User: The target is a DUF6917 domain-containing protein from Paenibacillus: MSRDPYAQGLITFDPFVERKSVAGRIVTVLDGKLDNRGIELIHARSRVLQKHEIHELIISFETDPAPGKRVDRIGYVGFFEVHEGGVIVSGDRIRIADKWSGTIAGFDETHVPNHINIVVCGDLNQTGLELGLRVGDMVQIGDGRNIGDGMQTRRCAQSGAGGGSDDRNA

The starting minibinder is: MIVIDIHVGGAEIKLIGEKSEELSEEEKEELFEELKERLEEVFEEKGVPEEFRRIVRQAVKQLGKWAIEKNYKVEVS

Predicted structure:
Amino acid sequence: MSRDPYAQGLITFDPFVERKSVAGRIVTVLDGKLDNRGIELIHARSRVLQKHEIHELIISFETDPAPGKRVDRIGYVGFFEVHEGGVIVSGDRIRIADKWSGTIAGFDETHVPNHINIVVCGDLNQTGLELGLRVGDMVQIGDGRNIGDGMQTRRCAQSGAGGGSDDRNA
Amino acid sequence: MIVIDIHVGGAEIKLIGEKSEELSEEEKEELFEELKERLEEVFEEKGVPEEFRRIVRQAVKQLGKWAIEKNYKVEVS
């Protein structure tokens, strides 16, 4: 089989250091939308989630939500309990029960040290109830299988930062 | 301990749960009813606009029930 210079080990990134997926289960299912939530996504791009922590999922209906940006249009999804802890990063993929998938847009912190709002975005602008979620549904977050993810454009990840994102009030 | 901050409409509502290892089913029912009553009082005390109360009820009731079933004594403020 032919080998090119890339495959001969001139430069390699070894994926053995990839982050493990974070996993949890839905503990509430919410049904509500707001056009004026007033979330200021923090600039920090990562958070450590520990097993048994409870965190909220919120879908941003903005076109290009990102760290440091304001999010007003949202759908409430629900809270989930962490079962497999780890680090989550803005831009990670998230899947909820095969009923919704998307990308972490950023985080909204509270005064509570072990609880955060995880703001996500994707193609479906719906609430947890509209998505048909149920208590016990799986939540999975990570990027461990896709090292080349930076080459694929995601609506709510880095693609909006360079493209003059349209959050309808830009 | 569980501390969850629900921020909506300019108001901040906290759900606090302290682990207990011995809640009977009767105690769980009493805690849940008390939680619901206290939530309505908190809405009035903090002046939570009516349009936001439904989503907060959904969140607090579901989280409270979940926590109580895991033997947490819950309060809202």
């Amino acid at each position: 089989m032919s080998r090119d210079p890339y495959a001969q080990g001139l430069i390699t990134f070894d994926p053995f250091v990839e982050r493990k997926s974070v996993a949890g289960r839905i503990v509430t299912v919410l049904d509500g939308k707001l056009d004026n939530r007033g979330i200021e996504l923090i600039h920090a791009r990562s958070r450590v989630l520990q097993k048994h922590e409870i965190h909220e999922l919120i879908i941003s209906f903005e076109t290009d939500p990102a760290p440091g940006k304001r999010v007003d249009r949202i759908g409430y999804v629900g809270f989930f309990e962490v079962h497999e802890g780890g680090v989550i990063v803005s831009g990670d993929r998230i899947r909820i029960a095969d009923k919704w998938s998307g990308t972490i847009a950023g985080f909204d912190e509270t005064h509570v040290p072990n609880h955060i709002n995880i703001v996500v975005c994707g193609d479906l602008n719906q609430t947890g109830l509209e998505l048909g979620l149920r208590v016990g549904d799986m939540v999975q977050i990570g990027d461990g299988r896709n090292i080349g993810d930076g080459m694929q454009t995601r609506r709510c990840a880095q693609s909006g930062a360079g493209g003059g994102s349209d959050d309808r009030n830009a | 301990m569980i501390v969850i901050d629900i921020h909506v409409g300019g108001a901040e509502i906290k759900l606090i749960g302290e682990k207990s290892e011995e809640l009977s089913e009767e105690e769980k029912e009493e805690l849940f009813e008390e939680l619901k009553e206290r939530l309505e009082e908190v809405f009035e005390e903090k002046g939570v606009p009516e349009e936001f109360r439904r989503i907060v009820r959904q969140a607090v009731k579901q989280l409270g029930k979940w926590a109580i079933e895991k033997n947490y004594k819950v309060e809202v403020s």

All structures and binding outcomes here are computed, not measured.

Do V to I at position 3, D to P at position 5 and Q to R at position 58 impair binding?

Expert: Yes, predicted binding is impaired. In the starting design, which remains the incumbent, V3 and D5 on the first strand touch target V112, while Q58 on the second helix hydrogen-bonds to the backbone of target D31. The variant has no reliable pose, and no single replacement can be blamed.

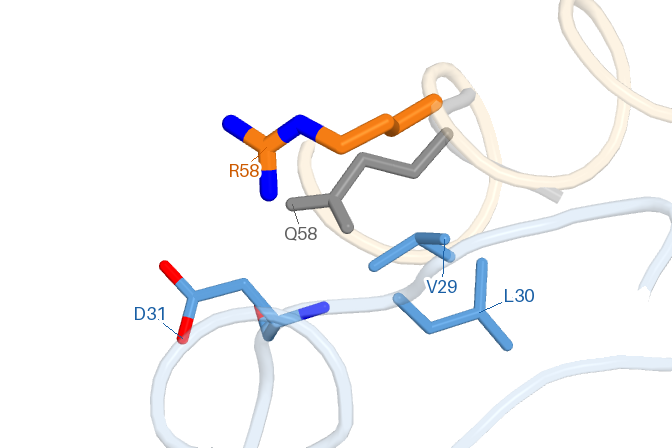
Q to R at position 58, overlaid on the earlier pose near target V29, L30 and D31, with old side chains gray, new ones orange and target residues blue. Here and below, any dashes link polar atoms that lie close in one sampled model; the discussion ignores those that don't recur across predictions.

User: Does Q to T at position 58 push affinity up or down?

Expert: Neither direction, the models suggest. The shorter threonine gives up target L30 and D31 and only grazes V29, and the binder shifts. The contacts leave it unclear why this costs so little. The incumbent stays.

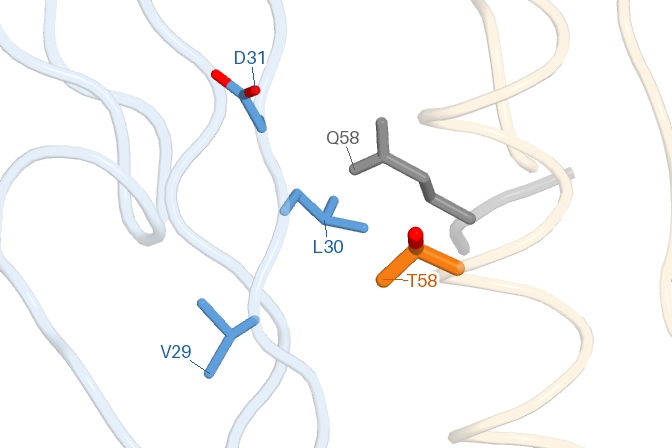
Q to T at position 58, beside target V29, L30 and D31.

User: Do A to R at position 59 and Q to R at position 62 improve recognition?

Expert: No, predicted recognition worsens, so both are dropped. Binder A59 sits just off target T28, L30 and F79, and Q62 hydrogen-bonds to the backbone of target V29. Long, charged side chains may crowd this patch, though no dependable pose emerges.

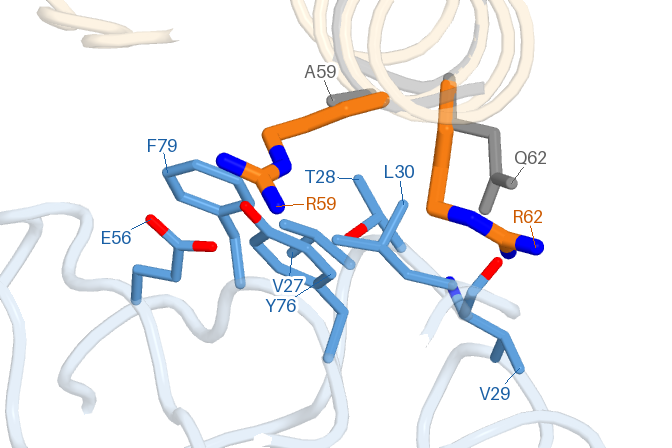
A to R at position 59 and Q to R at position 62, overlaid on the earlier pose near target T28, V29, L30 and F79.

User: Is binding impaired by R to K at position 54 with I to M at position 55?

Expert: No, it is predicted to improve, making this the incumbent. On the helix, K54 loses arginine's salt bridge to target D31, while M55 keeps target Y76 and trades L30 for D31. Binder D5 gains a hydrogen bond to target N114. The salt bridge seems dispensable, but neither replacement earns the credit alone.

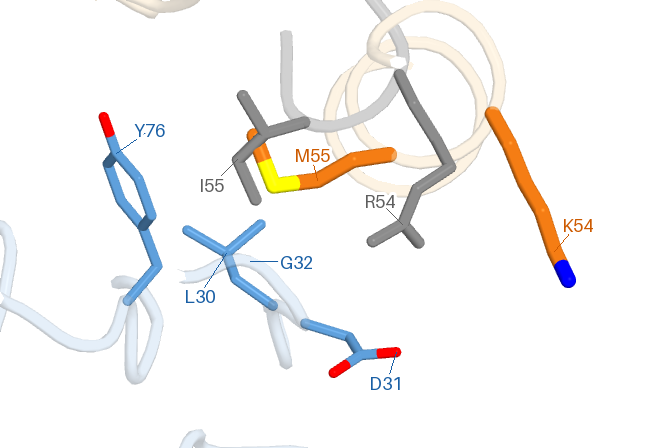
R to K at position 54 and I to M at position 55, near target L30, D31 and Y76.

User: Which way does Q to R at position 58, alone, move affinity?

Expert: Down, by prediction. Q58 has no stable contact in this incumbent, whereas arginine reaches target L129. The added contact does not explain the decline, and glutamine stays.

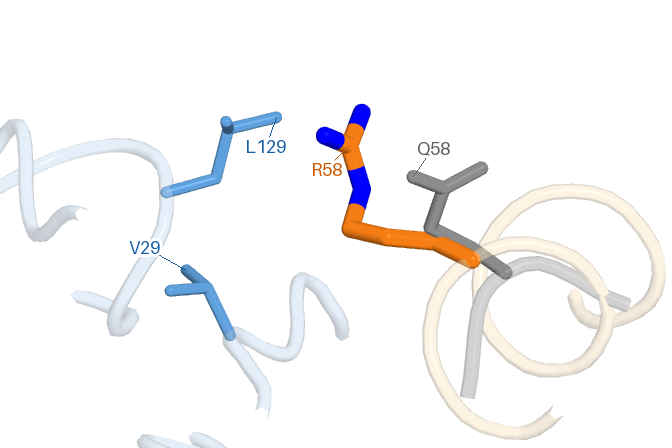
Q to R at position 58, with target V29 and L129.

User: Does D to P at position 5 with Q to R at position 58 improve recognition?

Expert: No, modelled recognition worsens, with no trustworthy pose, and the incumbent holds. Binder D5 hydrogen-bonds to target N114 and, through its backbone, H115. Proline lacks both a polar side chain and a backbone NH, but R58 is already unfavorable alone.

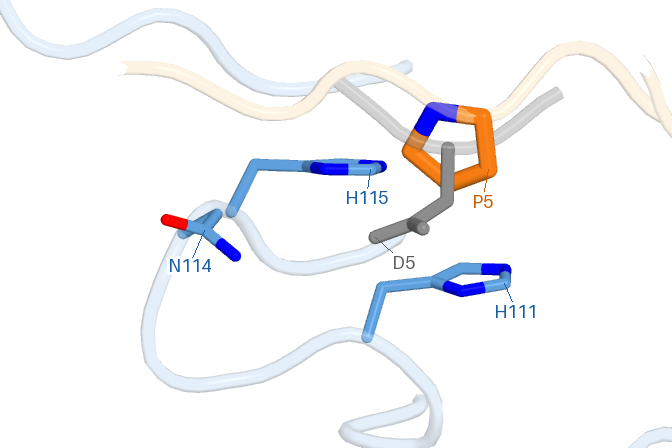
D to P at position 5, near target H111, N114 and H115.

User: Do those two replacements plus K to R at position 54 impair binding?

Expert: Yes, binding is expected to suffer. Restoring the arginine that originally paired with target D31 brings back no convincing pose, so the incumbent is unchanged.

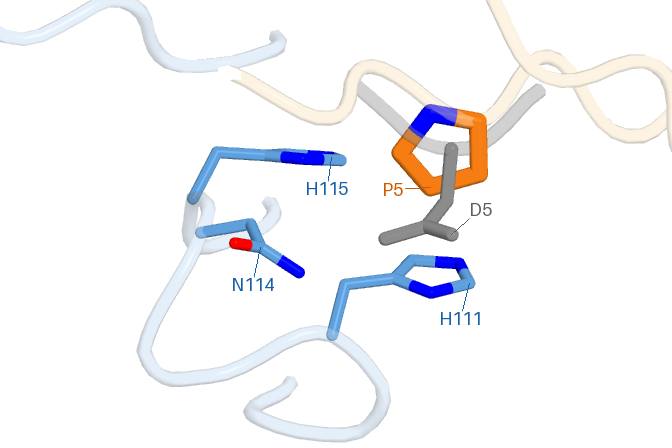
D to P at position 5, with target H111, N114 and H115.

User: Does H to Q at position 7 raise or lower affinity?

Expert: It lowers predicted affinity, so histidine stays. From the first strand, H7 hydrogen-bonds to target R37 and lies against H111, while its backbone bonds to target Y76. Glutamine may fill this space less well than a ring, but its pose is too uncertain to say.

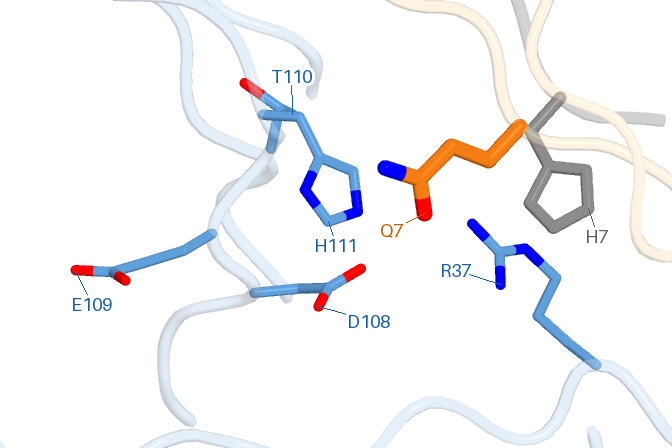
H to Q at position 7, near target R37, T110 and H111.

User: Is recognition better with V to Y at position 3, E to S at position 12 and W to R at position 66?

Expert: No, it is predicted to be far worse, and all are discarded. Binder V3 touches target N114, E12 hydrogen-bonds to target H111, and W66 covers target V27, I54 and E81. Losing that broad ring could be costly, though the variant offers no reliable pose to check.

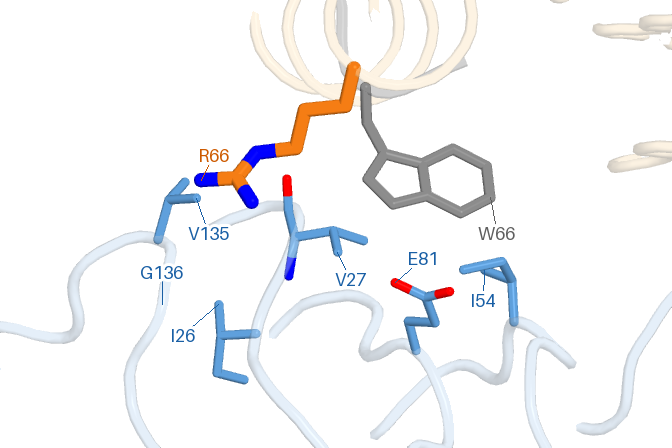
W to R at position 66, overlaid on the earlier pose near target V27, I54 and E81.

User: Do D to P at position 5, G to P at position 9 and V to I at position 60 impair binding?

Expert: No, predicted binding improves greatly, giving a new incumbent. P5 exchanges aspartate's hydrogen bonds for packing against target V112 and H115. P9, in a loop, reaches target L34, where glycine had no lasting contact. Position 60 stays off the interface. The prolines may help through nonpolar contact and stiffness, though their shares are unresolved. Earlier P5 variants all carried R58, which may have masked a benefit.

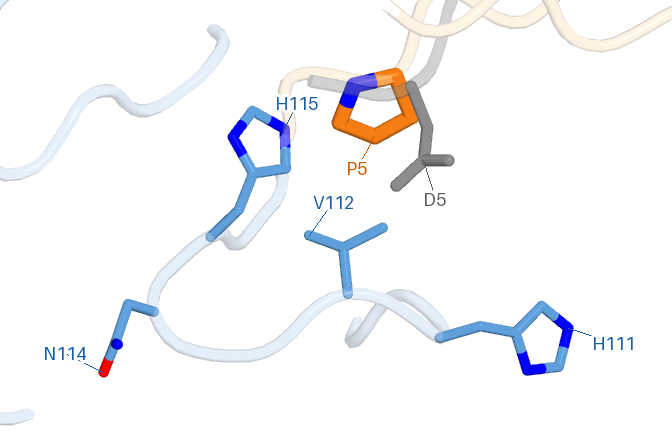
D to P at position 5, near target H111, V112, N114 and H115.

User: Do Q to F at position 62 and W to Y at position 66 send affinity up or down?

Expert: Sharply down in the models, with no credible pose, so the incumbent stands. Phenylalanine cannot make Q62's hydrogen bond to target V29, and tyrosine offers less surface for target V27 and I54. Either could matter.

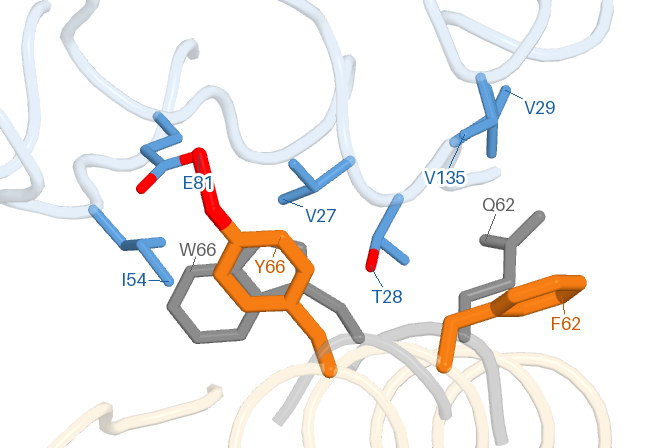
Q to F at position 62 and W to Y at position 66, near target V27, T28, V29 and I54.

User: Does H to Q at position 7 with F to I at position 52 improve recognition?

Expert: No, computed recognition worsens, and neither is kept. Q7 gains hydrogen bonds to target R37 and N117, but binder I52 only brushes target L34, where phenylalanine rested. Extra hydrogen bonds do not guarantee a better design.

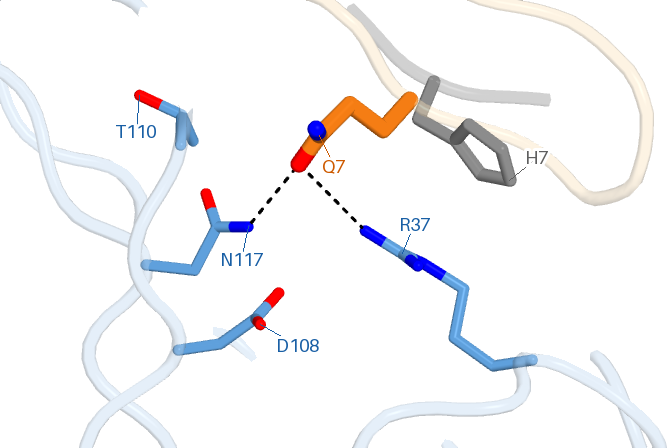
H to Q at position 7, near target R37, T110 and N117.

User: Is binding impaired by H to Y at position 7 with Q to M at position 62?

Expert: Yes, severely, according to the prediction. Y7 keeps histidine's contacts with target R37 and Y76. M62 still touches target T28 but loses the hydrogen bond to V29, making it the likelier cause. The incumbent stays.

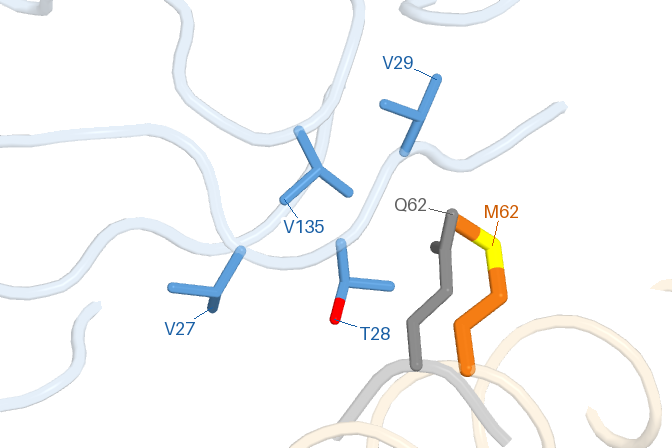
Q to M at position 62, near target T28, V29 and V135.

User: Which way do V to K at position 3 and Q to M at position 62 move affinity?

Expert: Far down, as modelled, so both are rejected. Lysine puts a charge where binder V3 meets nonpolar target V112, and methionine again removes glutamine's amide. Without a dependable pose, these remain inferences.

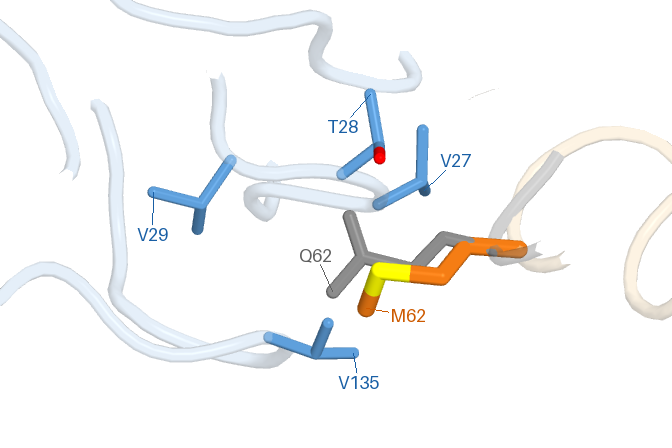
Q to M at position 62, with target V27, T28 and V29.

User: Does M to I at position 55 improve recognition?

Expert: Yes, predicted recognition improves, and this becomes the incumbent. I55 keeps target L30 and Y76 and lets go of D31. Binder P5 and H7 gain target T110, while W66 and K70 lose target E81. The compact side chain may let the strand settle closer in this background.

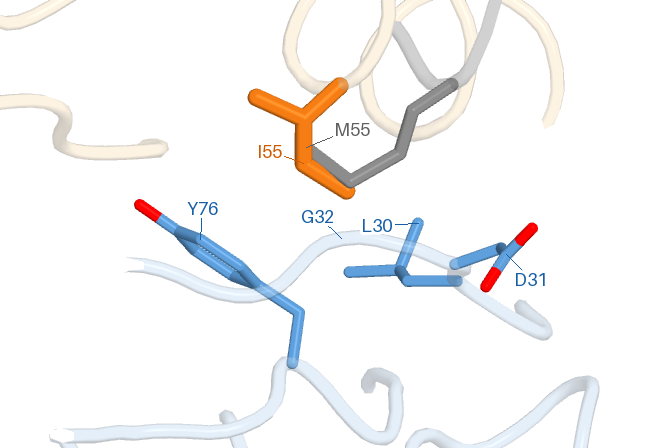
M to I at position 55, near target L30, D31 and Y76.

User: Does H to M at position 7 impair binding?

Expert: No, predicted binding is left about intact. M7 loses target R37 but keeps T110 and the backbone hydrogen bond to Y76, so the ring seems optional. The incumbent stays.

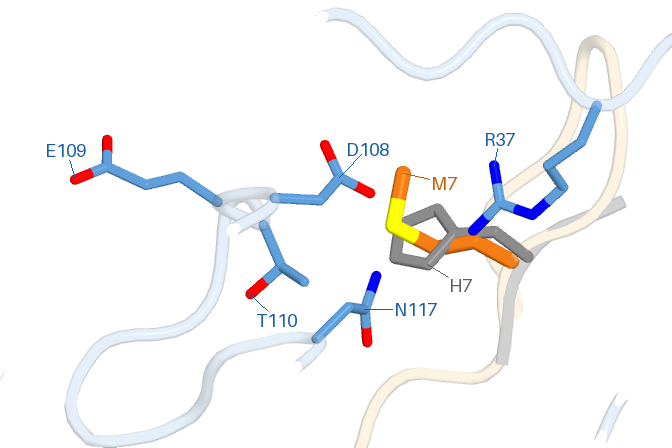
H to M at position 7, near target R37, T110 and N117.

User: Which design is best overall, and what does this target want?

Expert: The best carries P5, P9, K54 and I60, with isoleucine restored at position 55: MIVIPIHVPGAEIKLIGEKSEELSEEEKEELFEELKERLEEVFEEKGVPEEFRKIVRQAIKQLGKWAIEKNYKVEVS

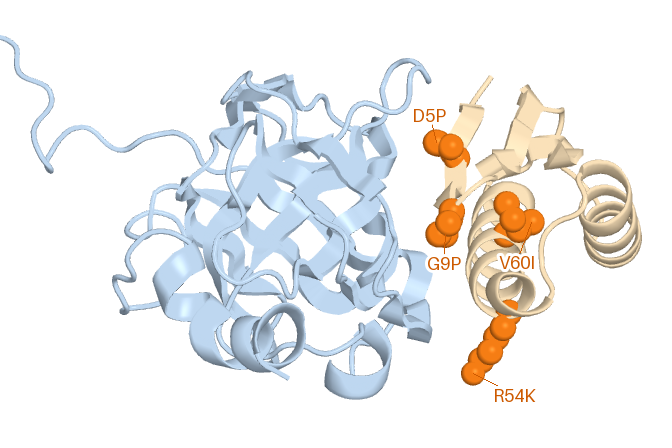
The final complex, with the target pale blue, the binder pale orange and side chains differing from the start as orange spheres.

Its predicted binding is far better than the starting design's, and its modelled interface is confident.

The predictions favor a largely nonpolar first strand, with V3 and P5 against target V112, I4 and I6 against target F79, and P9 just beyond, against target L34. Position 7 bonds to target Y76 through its backbone and accepts histidine or methionine.

On the helix, they favor nonpolar side chains: F52 on target L34, I55 on L30 and Y76, L63 on T28 and F79, and W66 on V27 and I54. Glutamines at positions 58 and 62 hydrogen-bond to the target backbone at D31 and V29, although position 58 tolerates threonine in the starting design.

They disfavor arginine at position 58 and glutamine at position 7. Every variant replacing V3, Q62 or W66 also fares worse, though always alongside other replacements. Salt bridges to target D31 and E81 appear unnecessary.